A binder for this site on the rhodanese domain protein from Lachnoclostridium phytofermentans has to satisfy a chemically mixed surface, much of it made of loops. Acidic, basic and amide side chains sit alongside aromatic and aliphatic ones, so covering the nonpolar parts must be reconciled with finding partners for the polar groups nearby.

Target sequence: MYFEGVRLDEISRYIDRKDAIIVDLRKKEDYDKGHIPNAVSVPYTSSEELAEKVRYFKVIILYCYRGNLSMLAARDLSGIQGKVYHICGGIHAYPYRLER

The starting design, a nanobody of 125 residues: QVQLQESGGGLVQPGGSLRLSCAASGFNIYYSPMGWFRQAPGKEREFVAASDQIREKTNYADSVKGRFTISTDNAKNTVYLQMNSLNSGDTAVYYCAAVRGNTRYVRRPSAYDYWGQGTQVTVSS

Predicted structure:
Amino acid sequence: MYFEGVRLDEISRYIDRKDAIIVDLRKKEDYDKGHIPNAVSVPYTSSEELAEKVRYFKVIILYCYRGNLSMLAARDLSGIQGKVYHICGGIHAYPYRLER
Amino acid sequence: QVQLQESGGGLVQPGGSLRLSCAASGFNIYYSPMGWFRQAPGKEREFVAASDQIREKTNYADSVKGRFTISTDNAKNTVYLQMNSLNSGDTAVYYCAAVRGNTRYVRRPSAYDYWGQGTQVTVSS
Repeated sequence: MYFEGVRLDEISRYIDRKDAIIVDLRKKEDYDKGHIPNAVSVPYTSSEELAEKVRYFKVIILYCYRGNLSMLAARDLSGIQGKVYHICGGIHAYPYRLER
Repeated sequence: QVQLQESGGGLVQPGGSLRLSCAASGFNIYYSPMGWFRQAPGKEREFVAASDQIREKTNYADSVKGRFTISTDNAKNTVYLQMNSLNSGDTAVYYCAAVRGNTRYVRRPSAYDYWGQGTQVTVSS
């Protein structure tokens, strides 16, 4: 089963877009230790809570540690208005400087 | 239609306090970085404070850290600036501003898409 992913070299195109949101689904503690630039901490609990946080964005990019949770979370949001992507390989595969 | 309306400015003695309010309409302040800027006569508009609620981050200009506090009341869709220990260097017109969406550049006036009309703060000896 395949989900729409975003390549790592494409992430920078979204970091500074006003209509895009990058969502860190990991624990808040891990987010505080380092996250993708401009990412929002939304530790995953339910699709309803996630949807509320991202409701007004046209592009939604989800990530977790290695991609499994973010892939499932992206699937559960398939009915949302914005385009939902996940980062293949999660933050583990992200090779650039993290933000604190 | 987006609108921002500042209030709470006035005349205050050095060492005094004021609380500015910025009532927002036409958008939900939870999703938008909100900022306070100020402009003294003959000077460029300068950053004072910003709140990014979804990222749980606040930012302050070095000149106001420890004296000013930005806060929000989402039920009232209102942003506040509590200003303590005021001095003559704080005299300016204060502007509330909002970003349509996201930005990493909360300190830059160019990042903000909506602006209020401003409220005058005067600190006199």

Residues are numbered sequentially along each chain, not by an antibody scheme. All structures here, and the direction of every change in binding, come from computation and have not been checked by measurement.

At the start, the binder's CDR1 hydrogen-bonds to target K53 and E52 through Y30 and Y31. In CDR2, I54 lies against target V40 and F57, and R55 engages target N38. CDR3 surrounds target K18 with V99, N102, A111 and D113, while its R104 forms a salt bridge with target D16. Each variant carries a mutation in the binder and is compared with the baseline, the best design up to that point.

## Variant 1: N28I

N28I, in CDR1, gives stronger predicted binding. The asparagine has no steady contact with the target, whereas the isoleucine rests against target Y56. An aliphatic side chain suits an aromatic ring, and the added nonpolar contact plausibly outweighs the loss of packing between binder Y105 and target D16. This variant becomes the baseline.

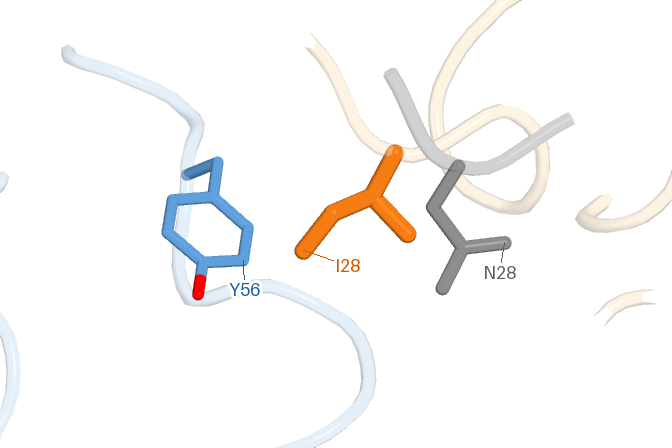
N28I beside target Y56, with the old side chain in gray, the new one in orange and the target's residues in blue. Throughout, dashed lines are the polar contacts of just the one model drawn; the discussion ignores those that don't recur across predictions.

## Variant 2: V99I

For V99I, in CDR3, the predicted effect is negative. Both side chains lie against target K18, so the extra carbon finds no new partner. Elsewhere, binder Y30 loses its packing against target K53, and binder R104 against target I15. The larger residue may nudge the binder out of register. V99 stays.

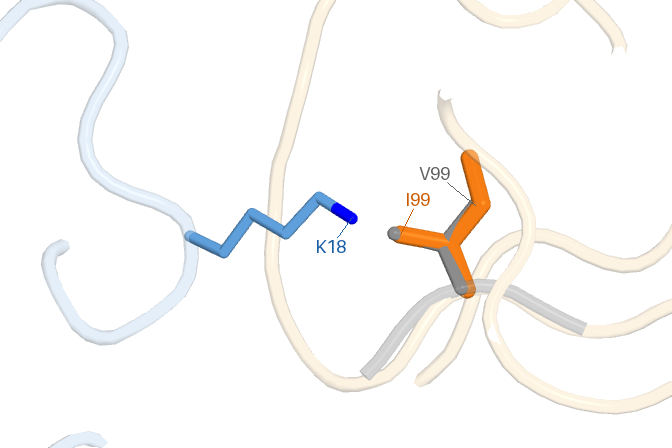
V99I with target K18.

## Variant 3: R55T

R55T makes the design much less likely to bind, by the model. This CDR2 arginine hydrogen-bonds to the side chain and backbone of target N38, and lies across N38 and V40. With threonine, no reliable binding arrangement is predicted. A short, neutral side chain presumably cannot stand in for a long, charged one here, and R55 is retained.

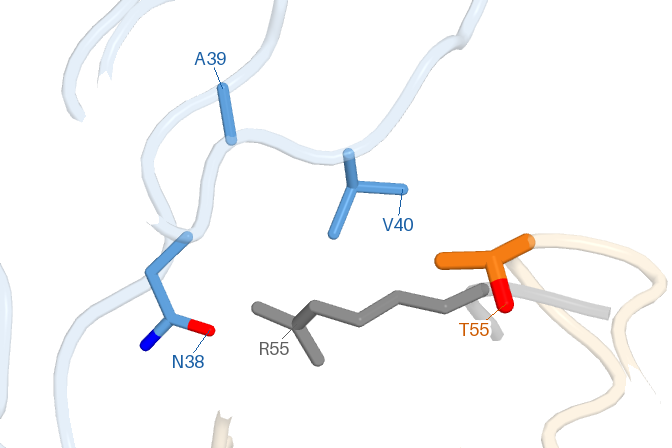
R55T with target N38, A39 and V40.

## Variant 4: E56D

Predicted binding is essentially unchanged by E56D. Neither acid at this CDR2 position makes a lasting contact with the target, and shortening the side chain preserves its charge, so there is little for the interface to register. The baseline keeps E56.

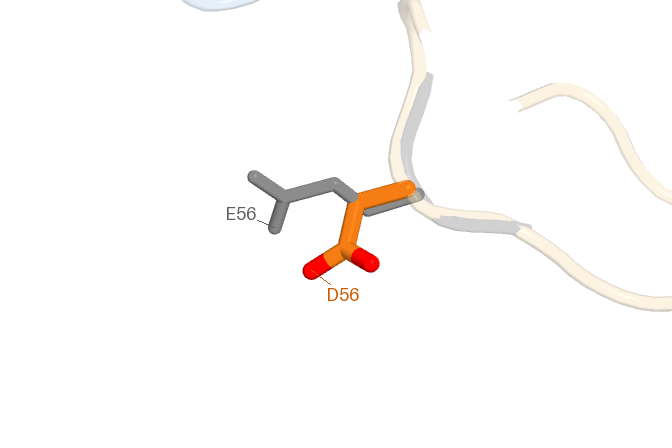
E56D, with no target residue near enough to be drawn.

## Variant 5: R55K

With R55K, the predicted effect is positive. Lysine still hydrogen-bonds to target N38 and lies along N38 and V40, but the bond to the N38 backbone disappears, as does binder R104's packing against target I15. These losses do not explain the gain, though they suggest that the backbone bond is dispensable when length and positive charge are preserved. K55 joins I28 in the baseline.

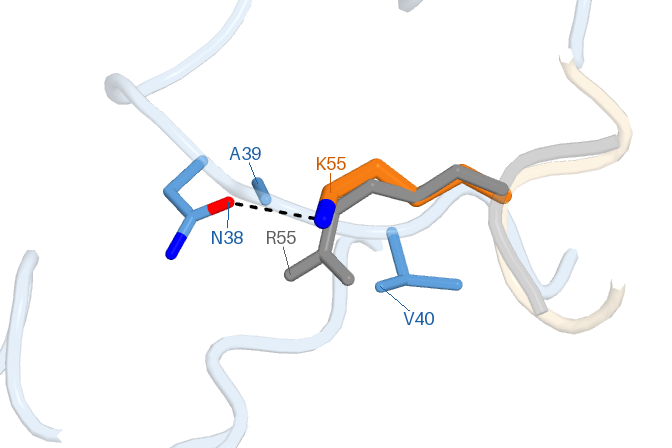
R55K alongside target N38, A39 and V40.

## Variant 6: K55Q

K55Q leaves predicted binding far weaker. The lysine's hold on target N38 and V40 gives way to a complex that cannot be modelled with confidence. Glutamine is fairly long and can donate hydrogen bonds, so that ability alone seems insufficient. What it lacks is lysine's charge and some of its reach. K55 stays.

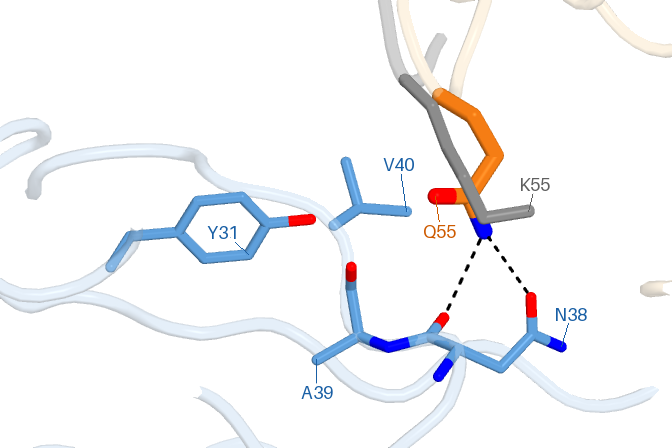
K55Q with Y31, N38, A39 and V40 of the target.

## Variant 7: T103S

The predicted effect of T103S, in CDR3, is about neutral. Threonine only grazes target N38, and serine does the same. The methyl group that distinguishes them apparently contributes little at the interface, and the mutation is not carried forward.

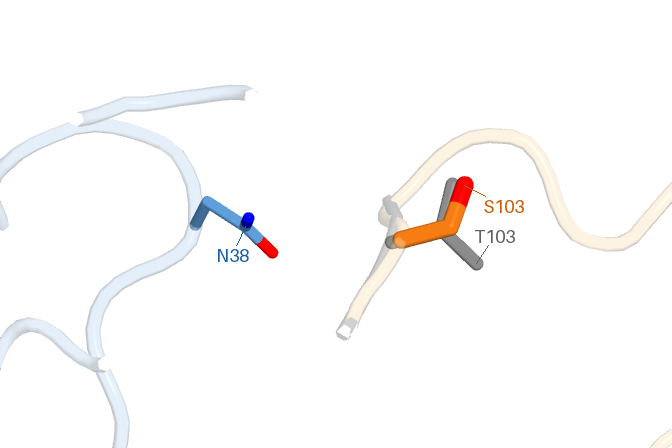
T103S near target N38.

## Variant 8: K55V

By the model, K55V is far less likely to bind than the baseline. Valine could in principle pack against target V40, but it is short and cannot replace lysine's hydrogen bond to target N38. The binder no longer settles into a dependable position, so the baseline keeps its lysine.

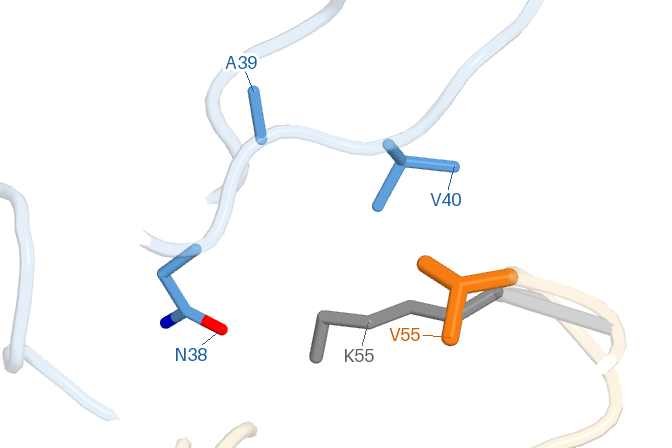
K55V laid onto the earlier design's pose, with target N38, A39 and V40.

## Variant 9: R104N

R104N, in CDR3, weakens predicted binding. In the current baseline, the arginine forms salt bridges with both target D16 and E99 and leans on target N38. Asparagine keeps the N38 packing and hydrogen-bonds to E99, but loses D16. A neutral amide is probably a poorer match for these carboxylates than a positive guanidinium group. R104 remains.

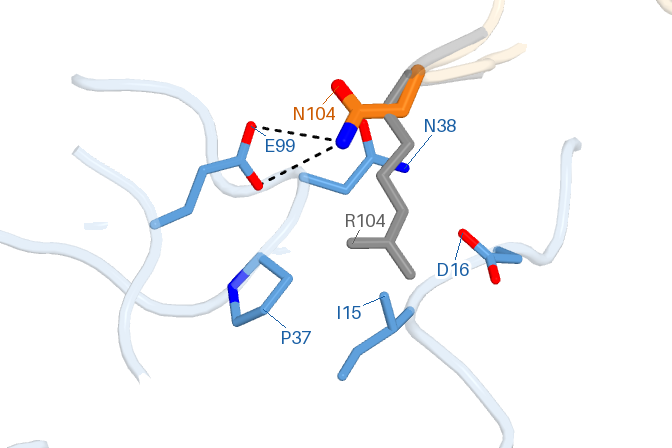
R104N among target I15, D16, P37, N38 and E99.

## Variant 10: R104S

R104S has a strongly negative predicted effect. Serine makes a hydrogen bond to target D16, but both salt bridges and the packing against target N38 are gone. It retains less than asparagine does, which may account for the larger penalty: the side chain has lost most of its bulk as well as its charge. The baseline is unchanged.

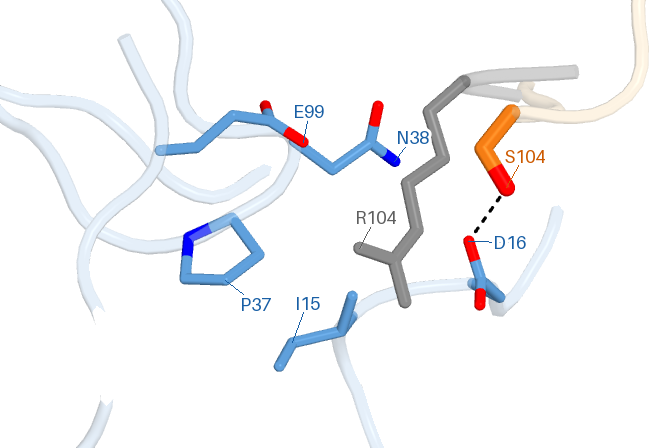
R104S among target I15, D16, P37, N38 and E99.

## Variant 11: K55I

Predicted binding is much weaker with K55I. Isoleucine offers more nonpolar surface than valine but nothing to bond with target N38, and again no trustworthy complex emerges. Of the residues tried here, only arginine and lysine support one, which points to a need for length and positive charge together, even though no salt bridge is seen. K55 is retained.

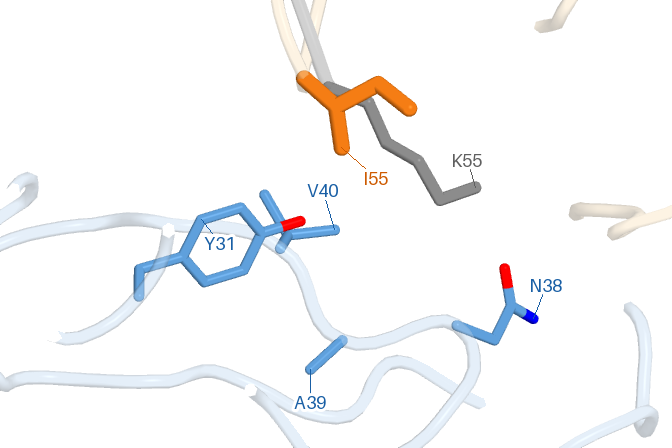
K55I superimposed on the earlier design's pose, with Y31, N38, A39 and V40 of the target.

## Variant 12: G101E

G101E, in CDR3, is much less likely to bind, by the model. The glycine makes only glancing contact with target K18 and F57. Glutamate might be expected to pair with that lysine, yet the binder's placement becomes uncertain. There may be no room for a side chain, or the loop may need a backbone shape that favors glycine. G101 stays.

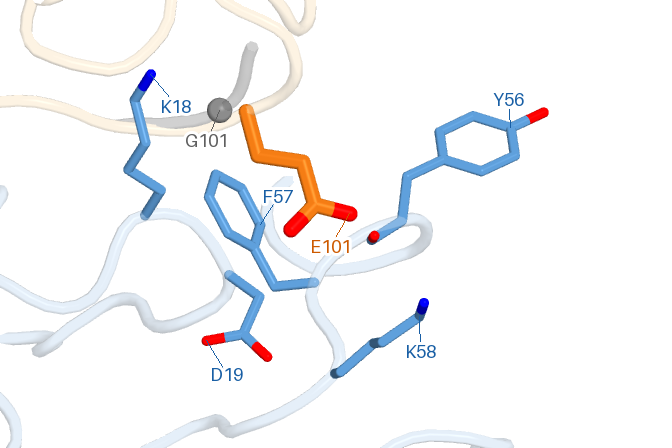
G101E with target K18, D19, Y56, F57 and K58.

## Variant 13: G101P

The predicted effect of G101P is strongly negative. Glycine's light touch on target K18 and F57 is replaced by no reliable arrangement at all. Proline adds bulk and restricts the backbone, right beside binder N102, which bonds to the target's main chain. Since a flexible acid and a rigid ring both fare badly, glycine's small size or backbone freedom probably matters, and it is kept.

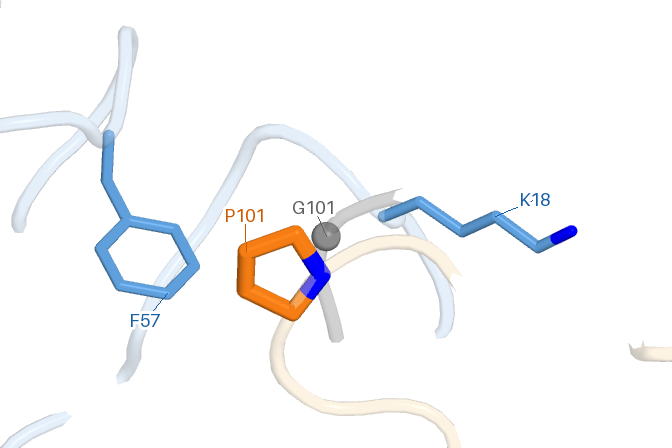
G101P laid onto the earlier design's pose, with target K18 and F57.

## Variant 14: R104H

With R104H, predicted binding is weaker. Histidine sits against target N38 and E99 and hydrogen-bonds to E99, but the arginine's salt bridges to D16 and E99 are lost. Like asparagine, this shorter and mostly uncharged residue appears to preserve part of the interaction without spanning both acids. The baseline keeps R104.

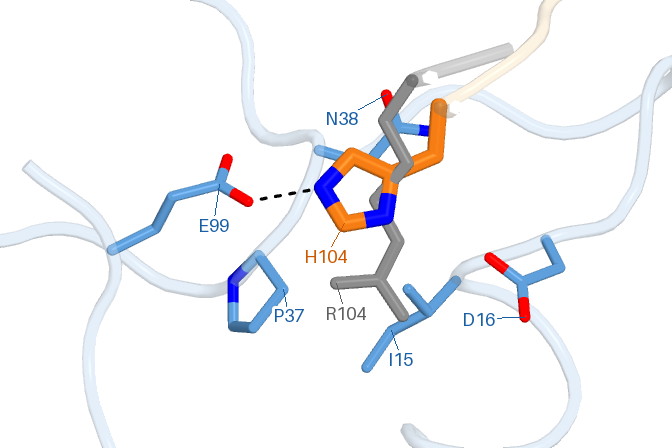
R104H among target I15, D16, P37, N38 and E99.

## Variant 15: I54L

I54L, in CDR2, makes the design more likely to bind, by the model. In the current baseline the isoleucine packs only against target V40, while leucine reaches both V40 and F57, recovering a contact seen at the start. The two residues are the same size, so branching farther from the backbone probably fits this nonpolar patch better. L54 enters the baseline with I28 and K55.

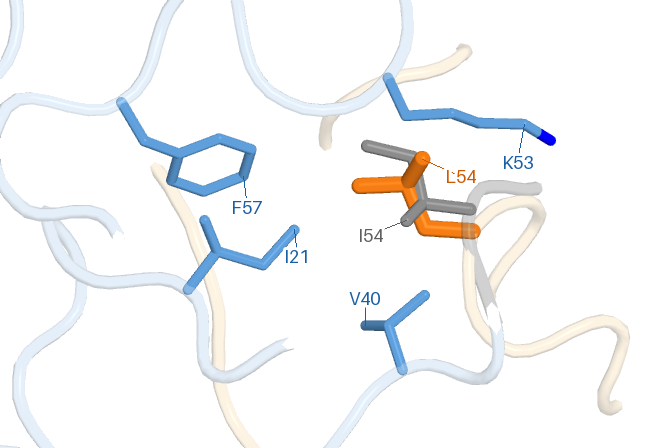
I54L with target I21, V40, K53 and F57.

## Variant 16: Y30R

For Y30R, in CDR1, the predicted effect is negative. Tyrosine both hydrogen-bonds to target K53 and lies against it. Arginine gives up these contacts and forms a salt bridge with target E52 instead. An exposed ion pair may be worth less than the tyrosine's combined polar and nonpolar fit, and the new charge could also repel K53. Y30 stays.

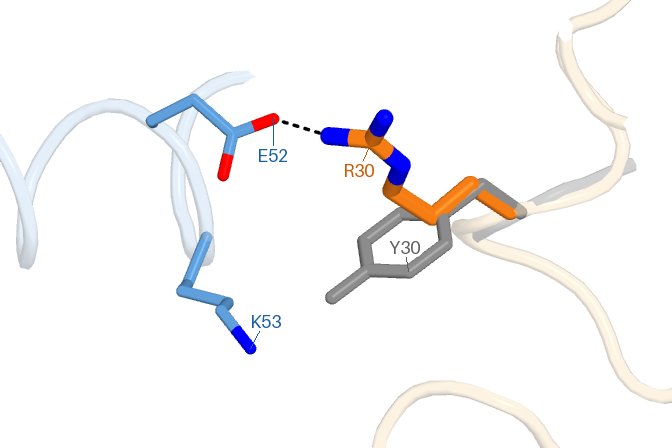
Y30R with target E52 and K53.

## Variant 17: P109L

P109L leaves predicted binding about where it is. Neither proline nor leucine at this CDR3 position touches the target consistently, so the added hydrophobic surface has no partner across the interface. The mutation is not adopted.

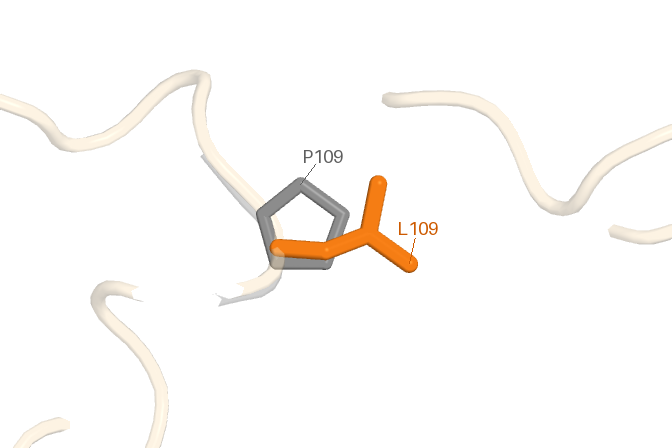
P109L, with no target residue close enough to be shown.

## Variant 18: L54F

L54F makes predicted binding much weaker. Phenylalanine keeps leucine's contacts with target V40 and F57 and adds I21 and K53. Touching more residues does not explain the decline; one possibility is that the rigid ring crowds a space suited to leucine. The baseline keeps L54.

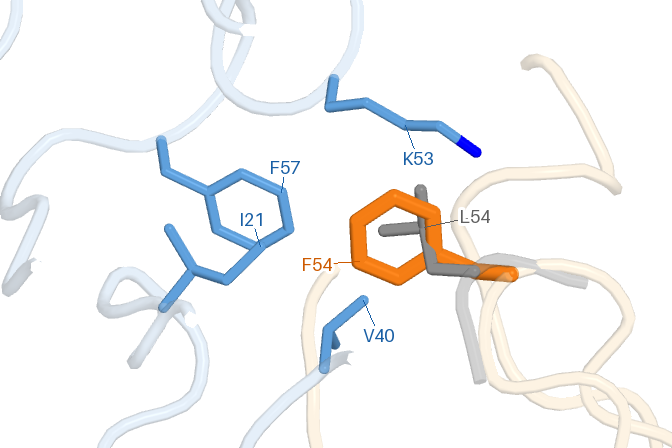
L54F with target I21, V40, K53 and F57.

## The resulting design

The best design overall is N28I+I54L+R55K, from variant 15. Its predicted binding is far stronger than that of the starting design, and its interface is modelled with confidence.

Final sequence: QVQLQESGGGLVQPGGSLRLSCAASGFIIYYSPMGWFRQAPGKEREFVAASDQLKEKTNYADSVKGRFTISTDNAKNTVYLQMNSLNSGDTAVYYCAAVRGNTRYVRRPSAYDYWGQGTQVTVSS

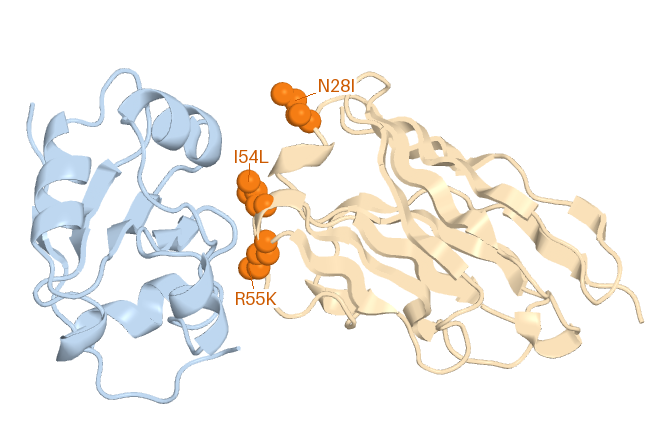
The whole final complex, with the target in pale blue, the binder in pale orange and the side chains that differ from the start as orange spheres.

## What this target wants

On the target's nonpolar surfaces, the predictions favor medium-sized aliphatic residues: isoleucine at binder position 28 against Y56, and leucine at 54 against V40 and F57. They also favor long, positive side chains at 55, where lysine engages target N38, and at 104, where arginine bridges target D16 and E99. Tyrosine is preferred to arginine at 30, facing target K53.

Target K18 is held by binder V99, the backbones of N102 and A111, and a salt bridge from D113, with glycine favored nearby at 101. Binder N102 also bonds to the backbone of target A20, Y31 to the backbone of target E52, and Y105 to target D16. Binder Y31, N102, Y105, A111 and D113 are never mutated, so their importance is inferred from contacts alone.

The predictions argue against shorter, neutral residues at 55 or 104, glutamate or proline at 101, and extra bulk at 54 or 99. The mutations tried at 56, 103 and 109, which have little or no contact with the target, make no clear difference. Across this site, side-chain shape and charge appear to be better guides than how many target residues a side chain touches.